# Side-chain swaps in a minibinder against a type 1 glutamine amidotransferase

The starting design was a helical minibinder of 65 residues, and the modelling could not place it reliably on its target, a type 1 glutamine amidotransferase. All structures and binding effects described here were computed, and none was measured in an experiment.

Target sequence: MKIDVLQHISFEKPAAISEWASDRGHELRIHKLYGRDPVPRPEGIQFLILLGGPMSANDKESWLEEERRLIRSVISRGTPVFGVCLGAQQIAKALGAAVTPGPKEVGWHPVQATSGTGSFIPDHLTAFHWHGEQFAIPDQAERLFSSAACRNQGFVFRQRVIGLQFHLETTPESVRLLLTHDGDYIDSSRYVQSAEEIENFPVPEENRVVLFHFLDDLVSHVS

Starting binder sequence: MAELTNDDFFAIFRRAFRAGQYDLSPKAKEAFKRFSGIDWDEATKQDPEEVLEELERRLKELRRQ

This is the structural model for those sequences.
């Protein structure tokens, strides 16, 4: 099928989501909002994916509010939605949940699955983090993941909308792009790894397995 | 090799000012000066809202070209 992807910055690409789409025979239609692409209209969207970015959901850019209106419209149509990092925060905010500052998390850290995630999700999962804000769990959503630094690491809403604060799509290339273009984000705070620690950590194969499961499950809800 | 856009630079530098505490590398400070026309070390001494407004004005100028 055709899947609409909103990319917020040039160096935070679909990464392993592209590999999934190729493996399953899906086509990604990339909307480069950091360039000059408009926020797409909700008509004809079968599955919406929102990537990360360095923006805050609370920034006063008009396109951020336009994106939240799109998210609400797509959700009201029963269309599945998957959001990563900023993308998850935009979903949460579109559903009325607050996005607020929290401890900066940068690098490879564990998240814990909640009791509602099902048997395919391991109890602990080491995933990639690159954020300094956090979302509240939207009303009527269910928390999927938690960690010591950030209680709200993931949620599901109406079985069709998933937001993850962390990255399962990470590849060695996506790590190199972040280090090259956004490496000054790394500091000495408690939950921040060094560039060396980040680059030398092998990407866990579990991330790909869990990512593909979430994406396949969401596709199963496309009518 | 991906080349950063002016919007990419604006987003990165806006986040830096919002956070208030970036130790930028010499390369990043040079890029900031090239993009904004403002020295980073001088910019951090100014009102963040005024710096962000100037960065937005500069970005709008670059988009018109």
């Amino acid at each position: 099928m055709k899947i609409d992807v909103l990319q917020h910055i040039s160096f935070e690409k679909p990464a392993a989501i592209s590999e999934w789409a190729s493996d399953r025979g899906h086509e990604l239609r990339i909307h480069k909002l950091y360039g000059r692409d408009p926020v797409p209209r909700p008509e004809g969207i079968q599955f919406l994916i929102l990537l990360g970015g360095p923006m805050s959901a609370n920034d006063k850019e008009s396109w951020l509010e336009e994106e939240r209106r799109l998210i609400r419209s797509v959700i009201s149509r029963g269309t599945p939605v998957f959001g990563v990092c900023l993308g998850a925060q935009q979903i949460a905010k579109a559903l009325g949940a607050a996005v607020t500052p929290g401890p900066k998390e940068v690098g490879w850290h564990p998240v814990q699955a909640t009791s509602g995630t099902g048997s395919f999700i391991p109890d602990h999962l080491t995933a990639f983090h690159w954020h300094g804000e956090q979302f509240a769990i939207p009303d009527q959503a269910e928390r999927l993941f938690s960690s010591a630094a950030c209680r709200n690491q993931g949620f599901v809403f109406r079985q069709r909308v998933i937001g993850l604060q962390f990255h399962l799509e990470t590849t060695p290339e996506s790590v190199r792009l972040l280090l090259t273009h956004d490496g000054d984000y790394i500091d000495s705070s408690r939950y921040v790894q060094s560039a060396e620690e980040i680059e030398n950590f092998p990407v866990p194969e579990e991330n790909r397995v869990v990512l593909f499961h979430f994406l396949d499950d969401l596709v199963s809800h496309v009518s | 090799m991906a080349e950063l856009t002016n919007d990419d630079f604006f987003a990165i530098f806006r986040r830096a000012f919002r956070a208030g505490q970036y130790d930028l590398s010499p390369k990043a400070k040079e890029a900031f000066k090239r993009f904004s026309g403002i020295d980073w070390d001088e910019a951090t001494k100014q009102d963040p809202e005024e710096v962000l407004e100037e960065l937005e004005r500069r970005l709008k100028e670059l988009r018109r070209q």

Each mutant was built on the running best, the top-ranked design up to that point, and compared with it.

## Helix 1 and the loop leading into it

Mutant 1 swapped binder Asp8 to Glu and Arg14 to Leu, and its predicted interaction with the target suffered. Both swaps lay in helix 1, one lengthening an acidic side chain and the other replacing a positive charge with a hydrophobic group. Neither design had a dependable pose, so contacts could not explain the decline.

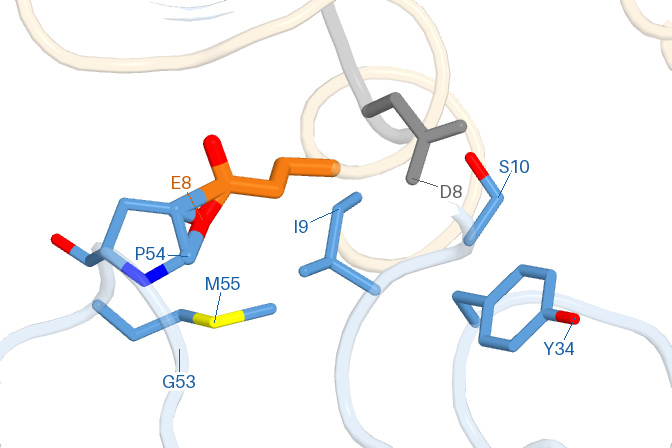
Binder Asp8 to Glu, with the old side chain in gray, the new one in orange, and target residues including Ile9, Ser10 and Tyr34 in blue. Each close-up shows one of several predicted models, with close polar atoms joined by dashes; some don't hold up in repeat predictions, and the text doesn't count them.

I judged mutant 2, Thr5 to Phe with Arg18 to Met, a loser for predicted binding. It put an aromatic ring in the binder's opening loop and took a charge off helix 1. The placement stayed uncertain, and the effects of the two swaps could not be separated.

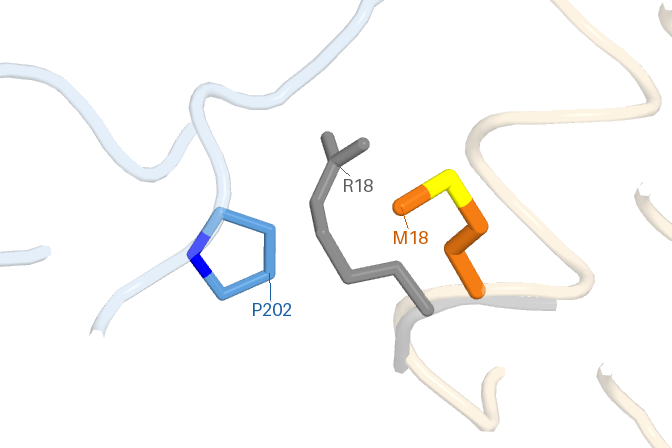
Binder Arg18 to Met near target Pro202, with the old binder laid onto the new pose.

The status of mutant 3, Asp8 to Met, was diminished predicted affinity versus the running best. A flexible, nonpolar side chain replaced the short acid on helix 1, again without a trustworthy interface to interpret.

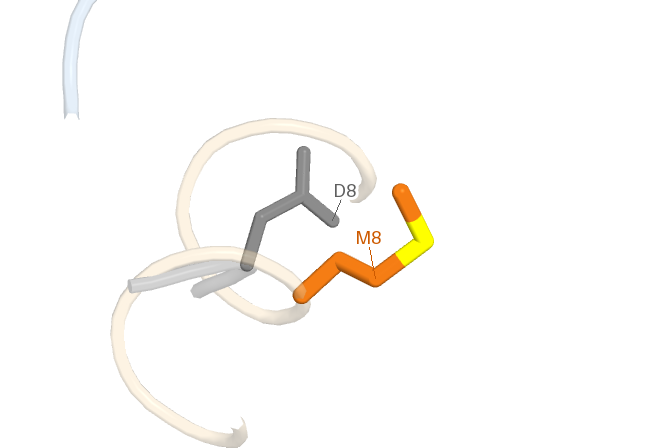
Binder Asp8 to Met, with the old binder laid onto the new pose and no target residue close enough to draw.

Mutant 4 was the binder carrying Ile12 to Thr and Arg18 to Glu, which underperformed the running best in modelled binding. Helix 1 lost some hydrophobic surface and had one charge reversed. Either change could have mattered, but the pose remained unresolved.

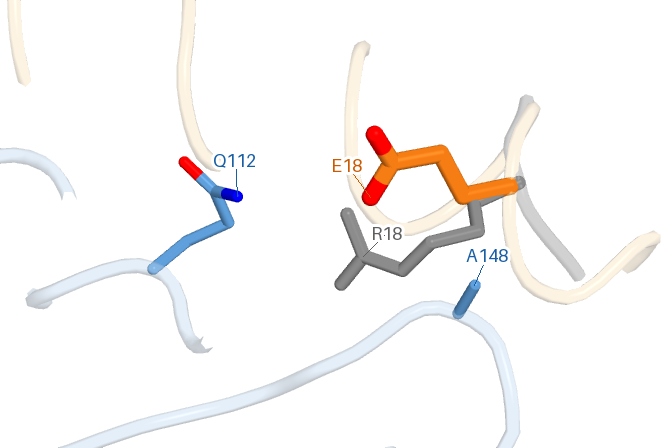
Binder Arg18 to Glu near target Gln112 and Ala148, with the old binder laid onto the new pose.

When the binder carried Asp8 to Glu alone, in mutant 5, its predicted affinity fell. The extra methylene was therefore unfavorable even without the Arg14 swap, although no reliable contacts showed why. The starting design remained the running best.

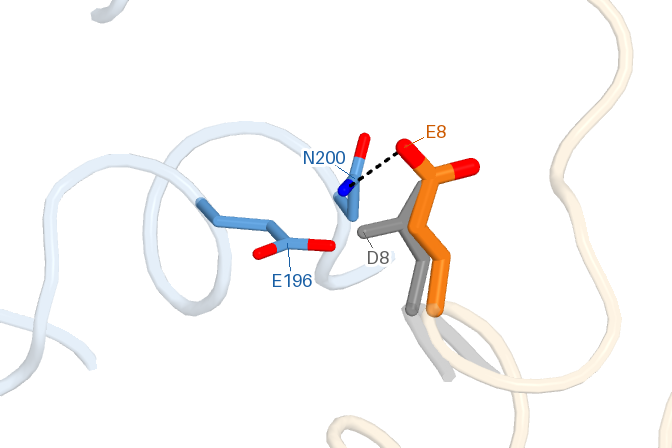
Binder Asp8 to Glu near target Glu196 and Asn200, with the old binder laid onto the new pose.

Once Phe9 to Leu was made in helix 1, giving mutant 6, the predicted interaction was greatly strengthened. The binder now took a well-defined pose, yet Leu9 made no consistent contact with the target. The effect was presumably indirect: the smaller side chain may have let the binder's helices pack in a way that presented helix 1 better. This mutant became the running best.

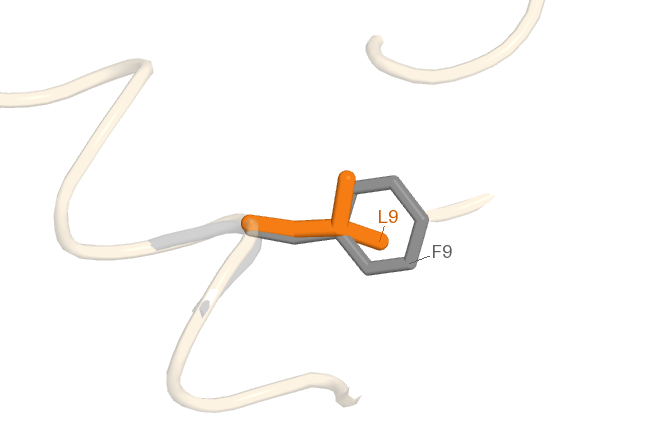
Binder Phe9 to Leu, with no target residue close enough to draw.

## Charged positions on helix 1

Mutant 7 swapped Asp7 to Glu and Arg14 to Leu, and its modelled interaction with the target suffered badly. Binder Arg14 had lain against target Asp59 and Glu61 and formed salt bridges with both, whereas Leu14 only grazed Asp59. Binder Glu7 rested against target Tyr34, which Asp7 had merely brushed. Losing the positive partner of two target acids seemed the likelier cause, though neither swap was tested alone.

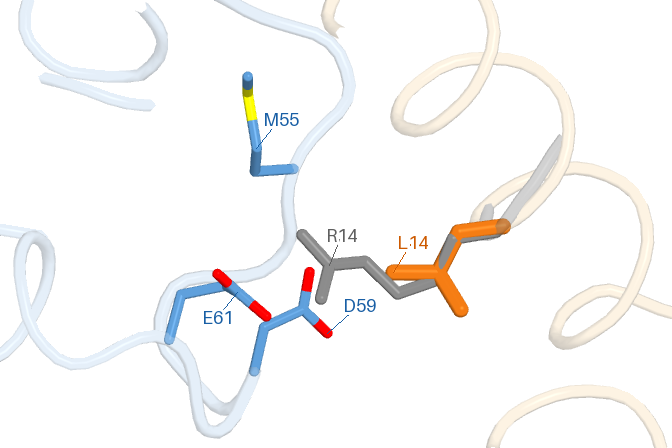
Binder Arg14 to Leu beside target Met55, Asp59 and Glu61.

I called mutant 8, Asp8 to Glu on the Leu9 background, a loser for predicted binding. Binder Asp8 had packed against target Ile9 and hydrogen-bonded to Ser10, including its backbone. Glu8 kept those contacts and also reached target Tyr34, but binder Arg14 lost its packing against target Glu61. Fitting a longer acid into the same hydrogen bonds may have nudged the helix, at a cost the added contact did not repay.

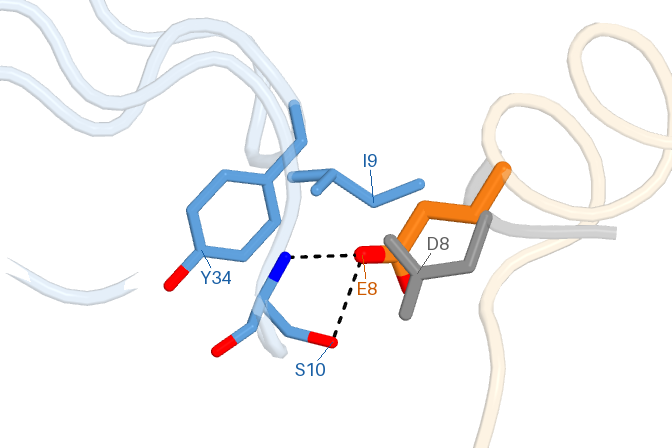
Binder Asp8 to Glu beside target Ile9, Ser10 and Tyr34.

## The opening loop and helix 4 alongside helix 1

For mutant 9, Asp8 to Glu with Leu52 to Lys, the status was sharply diminished predicted affinity. The binder could no longer be placed reliably, so the hydrogen bonds to target Ser10 could not be followed. Binder Leu52, on helix 4, had made no lasting target contact. Glu8 had already been unfavorable alone, but the contacts did not explain the larger drop.

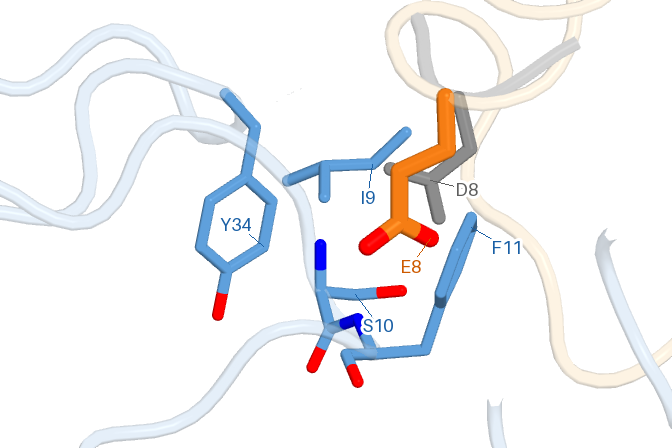
Binder Asp8 to Glu beside target Ile9, Ser10, Phe11 and Tyr34, with the mutant laid onto the earlier design's pose.

Mutant 10 was the binder carrying Leu4 to Phe, which fell far short of the running best in computed binding. Leu4, in the opening loop, had nestled against target Phe11 and His181, and with Phe4 the whole pose became uncertain. The site probably accommodated a branched aliphatic side chain more easily than a larger, rigid ring. Mutant 6 remained the running best.

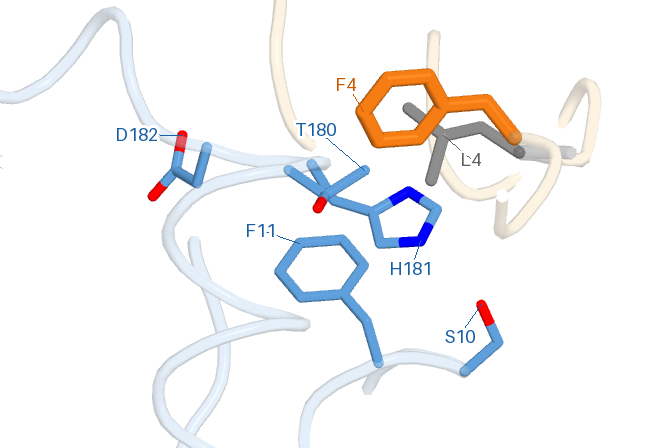
Binder Leu4 to Phe among target residues including Phe11, Thr180 and His181.

When the binder carried Arg14 to Val and Glu56 to Arg, in mutant 11, its predicted affinity rose. Val14 gave up both salt bridges and only brushed target Asp59. On helix 4, however, binder Glu56 had sat near the like charge of target Glu61, and Arg56 now formed a salt bridge with it. Binder Asp7 also settled against target Tyr34, and binder Phe10 against target Glu61.

Turning a repulsion into an attraction plausibly made Arg14 dispensable here, whereas mutant 7 had removed it with no replacement. Neither swap was isolated, and both were carried forward in the new running best.

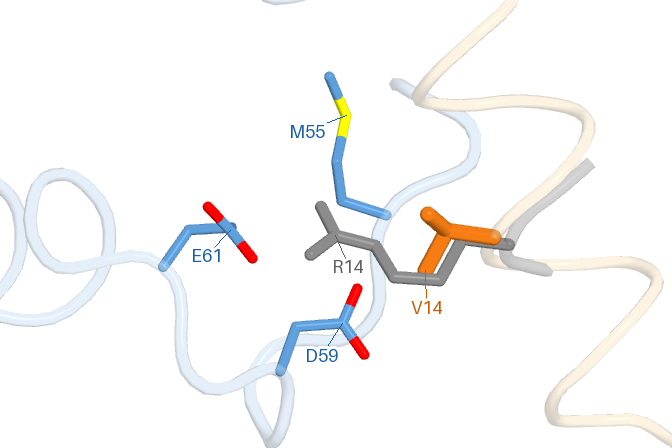
Binder Arg14 to Val beside target Met55, Asp59 and Glu61.

Once Ala2 to Trp and Asp7 to Ile were made, in mutant 12, the predicted interaction was undermined. In the binder's opening loop, Ala2 had lightly touched target His181, but the bulky Trp2 found no steady partner. Ile7 lay against target Tyr34 as Asp7 had.

Elsewhere, binder Ala11 gained packing against target Pro54, and binder Arg63 left the like-charged target Arg36 and hydrogen-bonded to the backbone of target Gly35. These shifts looked mostly favorable, so the contacts did not account for the decline. Neither swap was kept.

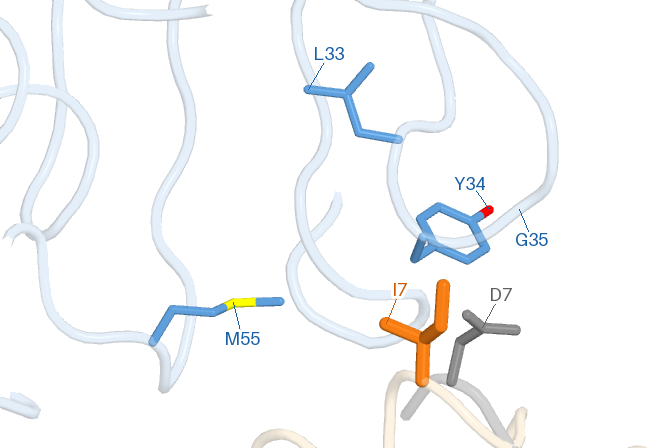
Binder Asp7 to Ile beside target Leu33, Tyr34, Gly35 and Met55.

Mutant 13 swapped Leu52 to Lys alone, and its predicted interaction with the target benefited. Neither side chain held a target contact, but other positions gained some. Binder Glu53 formed a salt bridge with target Lys60, binder Arg56 packed against that same lysine, and binder Gln21 hydrogen-bonded to target Lys104.

Lys52 may have adjusted how helix 4 sat. Its earlier appearance, in mutant 9, had been alongside Glu8 and before Val14 and Arg56, so its value may have depended on context. Mutant 13 became the running best.

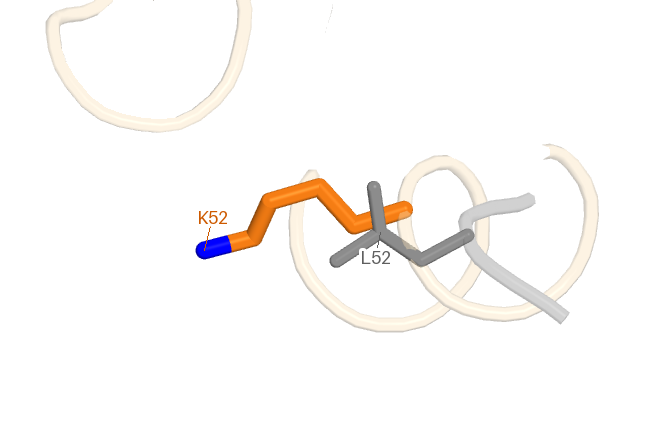
Binder Leu52 to Lys, with no target residue close enough to draw.

## The binder face opposite the target's loops

I rated mutant 14, Asp8 to Thr with Arg18 to Gln, a heavy loser for predicted binding. Binder Asp8 had held target Ile9 and Ser10. Further along helix 1, Arg18 had hydrogen-bonded to the backbone of target Pro54, leaned on Ser56 and formed a salt bridge with Asp59. With both charges removed, no dependable pose remained. Two anchors had probably been weakened at once, though their shares of the loss were unknown.

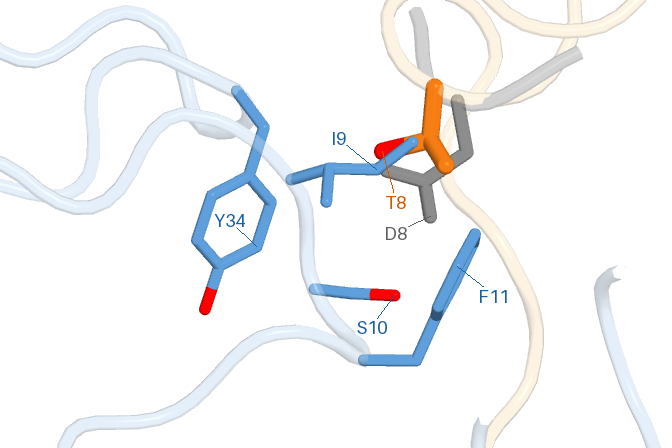
Binder Asp8 to Thr beside target Ile9, Ser10, Phe11 and Tyr34, with the mutant laid onto the earlier design's pose.

The status of mutant 15, Thr5 to Ile, was predicted affinity roughly retained from the running best. In the binder's opening loop, Thr5 had only skimmed target Tyr34, while the more hydrophobic Ile5 packed against it. The closer contact brought no clear advantage, and Thr5 stayed.

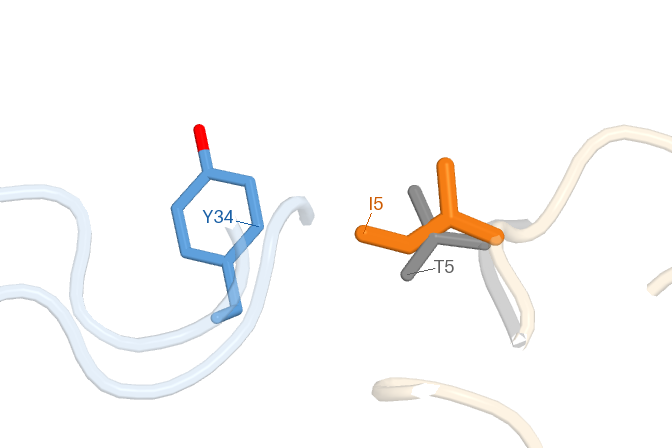
Binder Thr5 to Ile beside target Tyr34.

## The interface as a whole

The best design overall was mutant 13, which ranked far above the start in predicted binding and had a confidently modelled interface. It carried Phe9 to Leu, Arg14 to Val, Leu52 to Lys and Glu56 to Arg.

Final binder sequence: MAELTNDDLFAIFVRAFRAGQYDLSPKAKEAFKRFSGIDWDEATKQDPEEVKEELRRRLKELRRQ

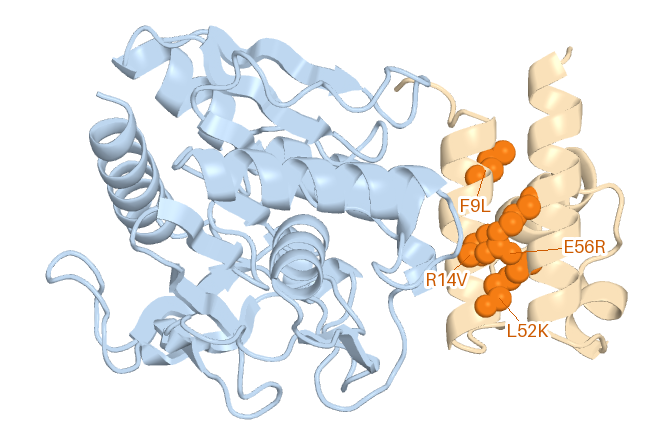
The final complex, with the target in pale blue, the binder in pale orange and the side chains that differ from the start as orange spheres.

The predictions favored a binder with compact nonpolar side chains at the interface: Leu4 and Ile12 against target Phe11, and Ala11 against target Met55. Around them they favored polar anchors, namely a short acid at binder position 8 for target Ser10, and arginines at 18 and 56 for target Asp59 and Glu61. Binder Arg15, Ser25 and Glu53 engaged target Asp182, Asp184 and Lys60 respectively, but were never varied. Away from direct contact, the models preferred Leu at binder position 9 and, in the final background, Lys at 52.

The predictions argued against Phe at binder position 4 and against lengthening or neutralizing Asp8. Paired swaps also suggested keeping Arg18, and avoiding designs that left target Glu61 facing an acid with no positive partner. Extra packing against target Tyr34 was not enough by itself to improve modelled binding.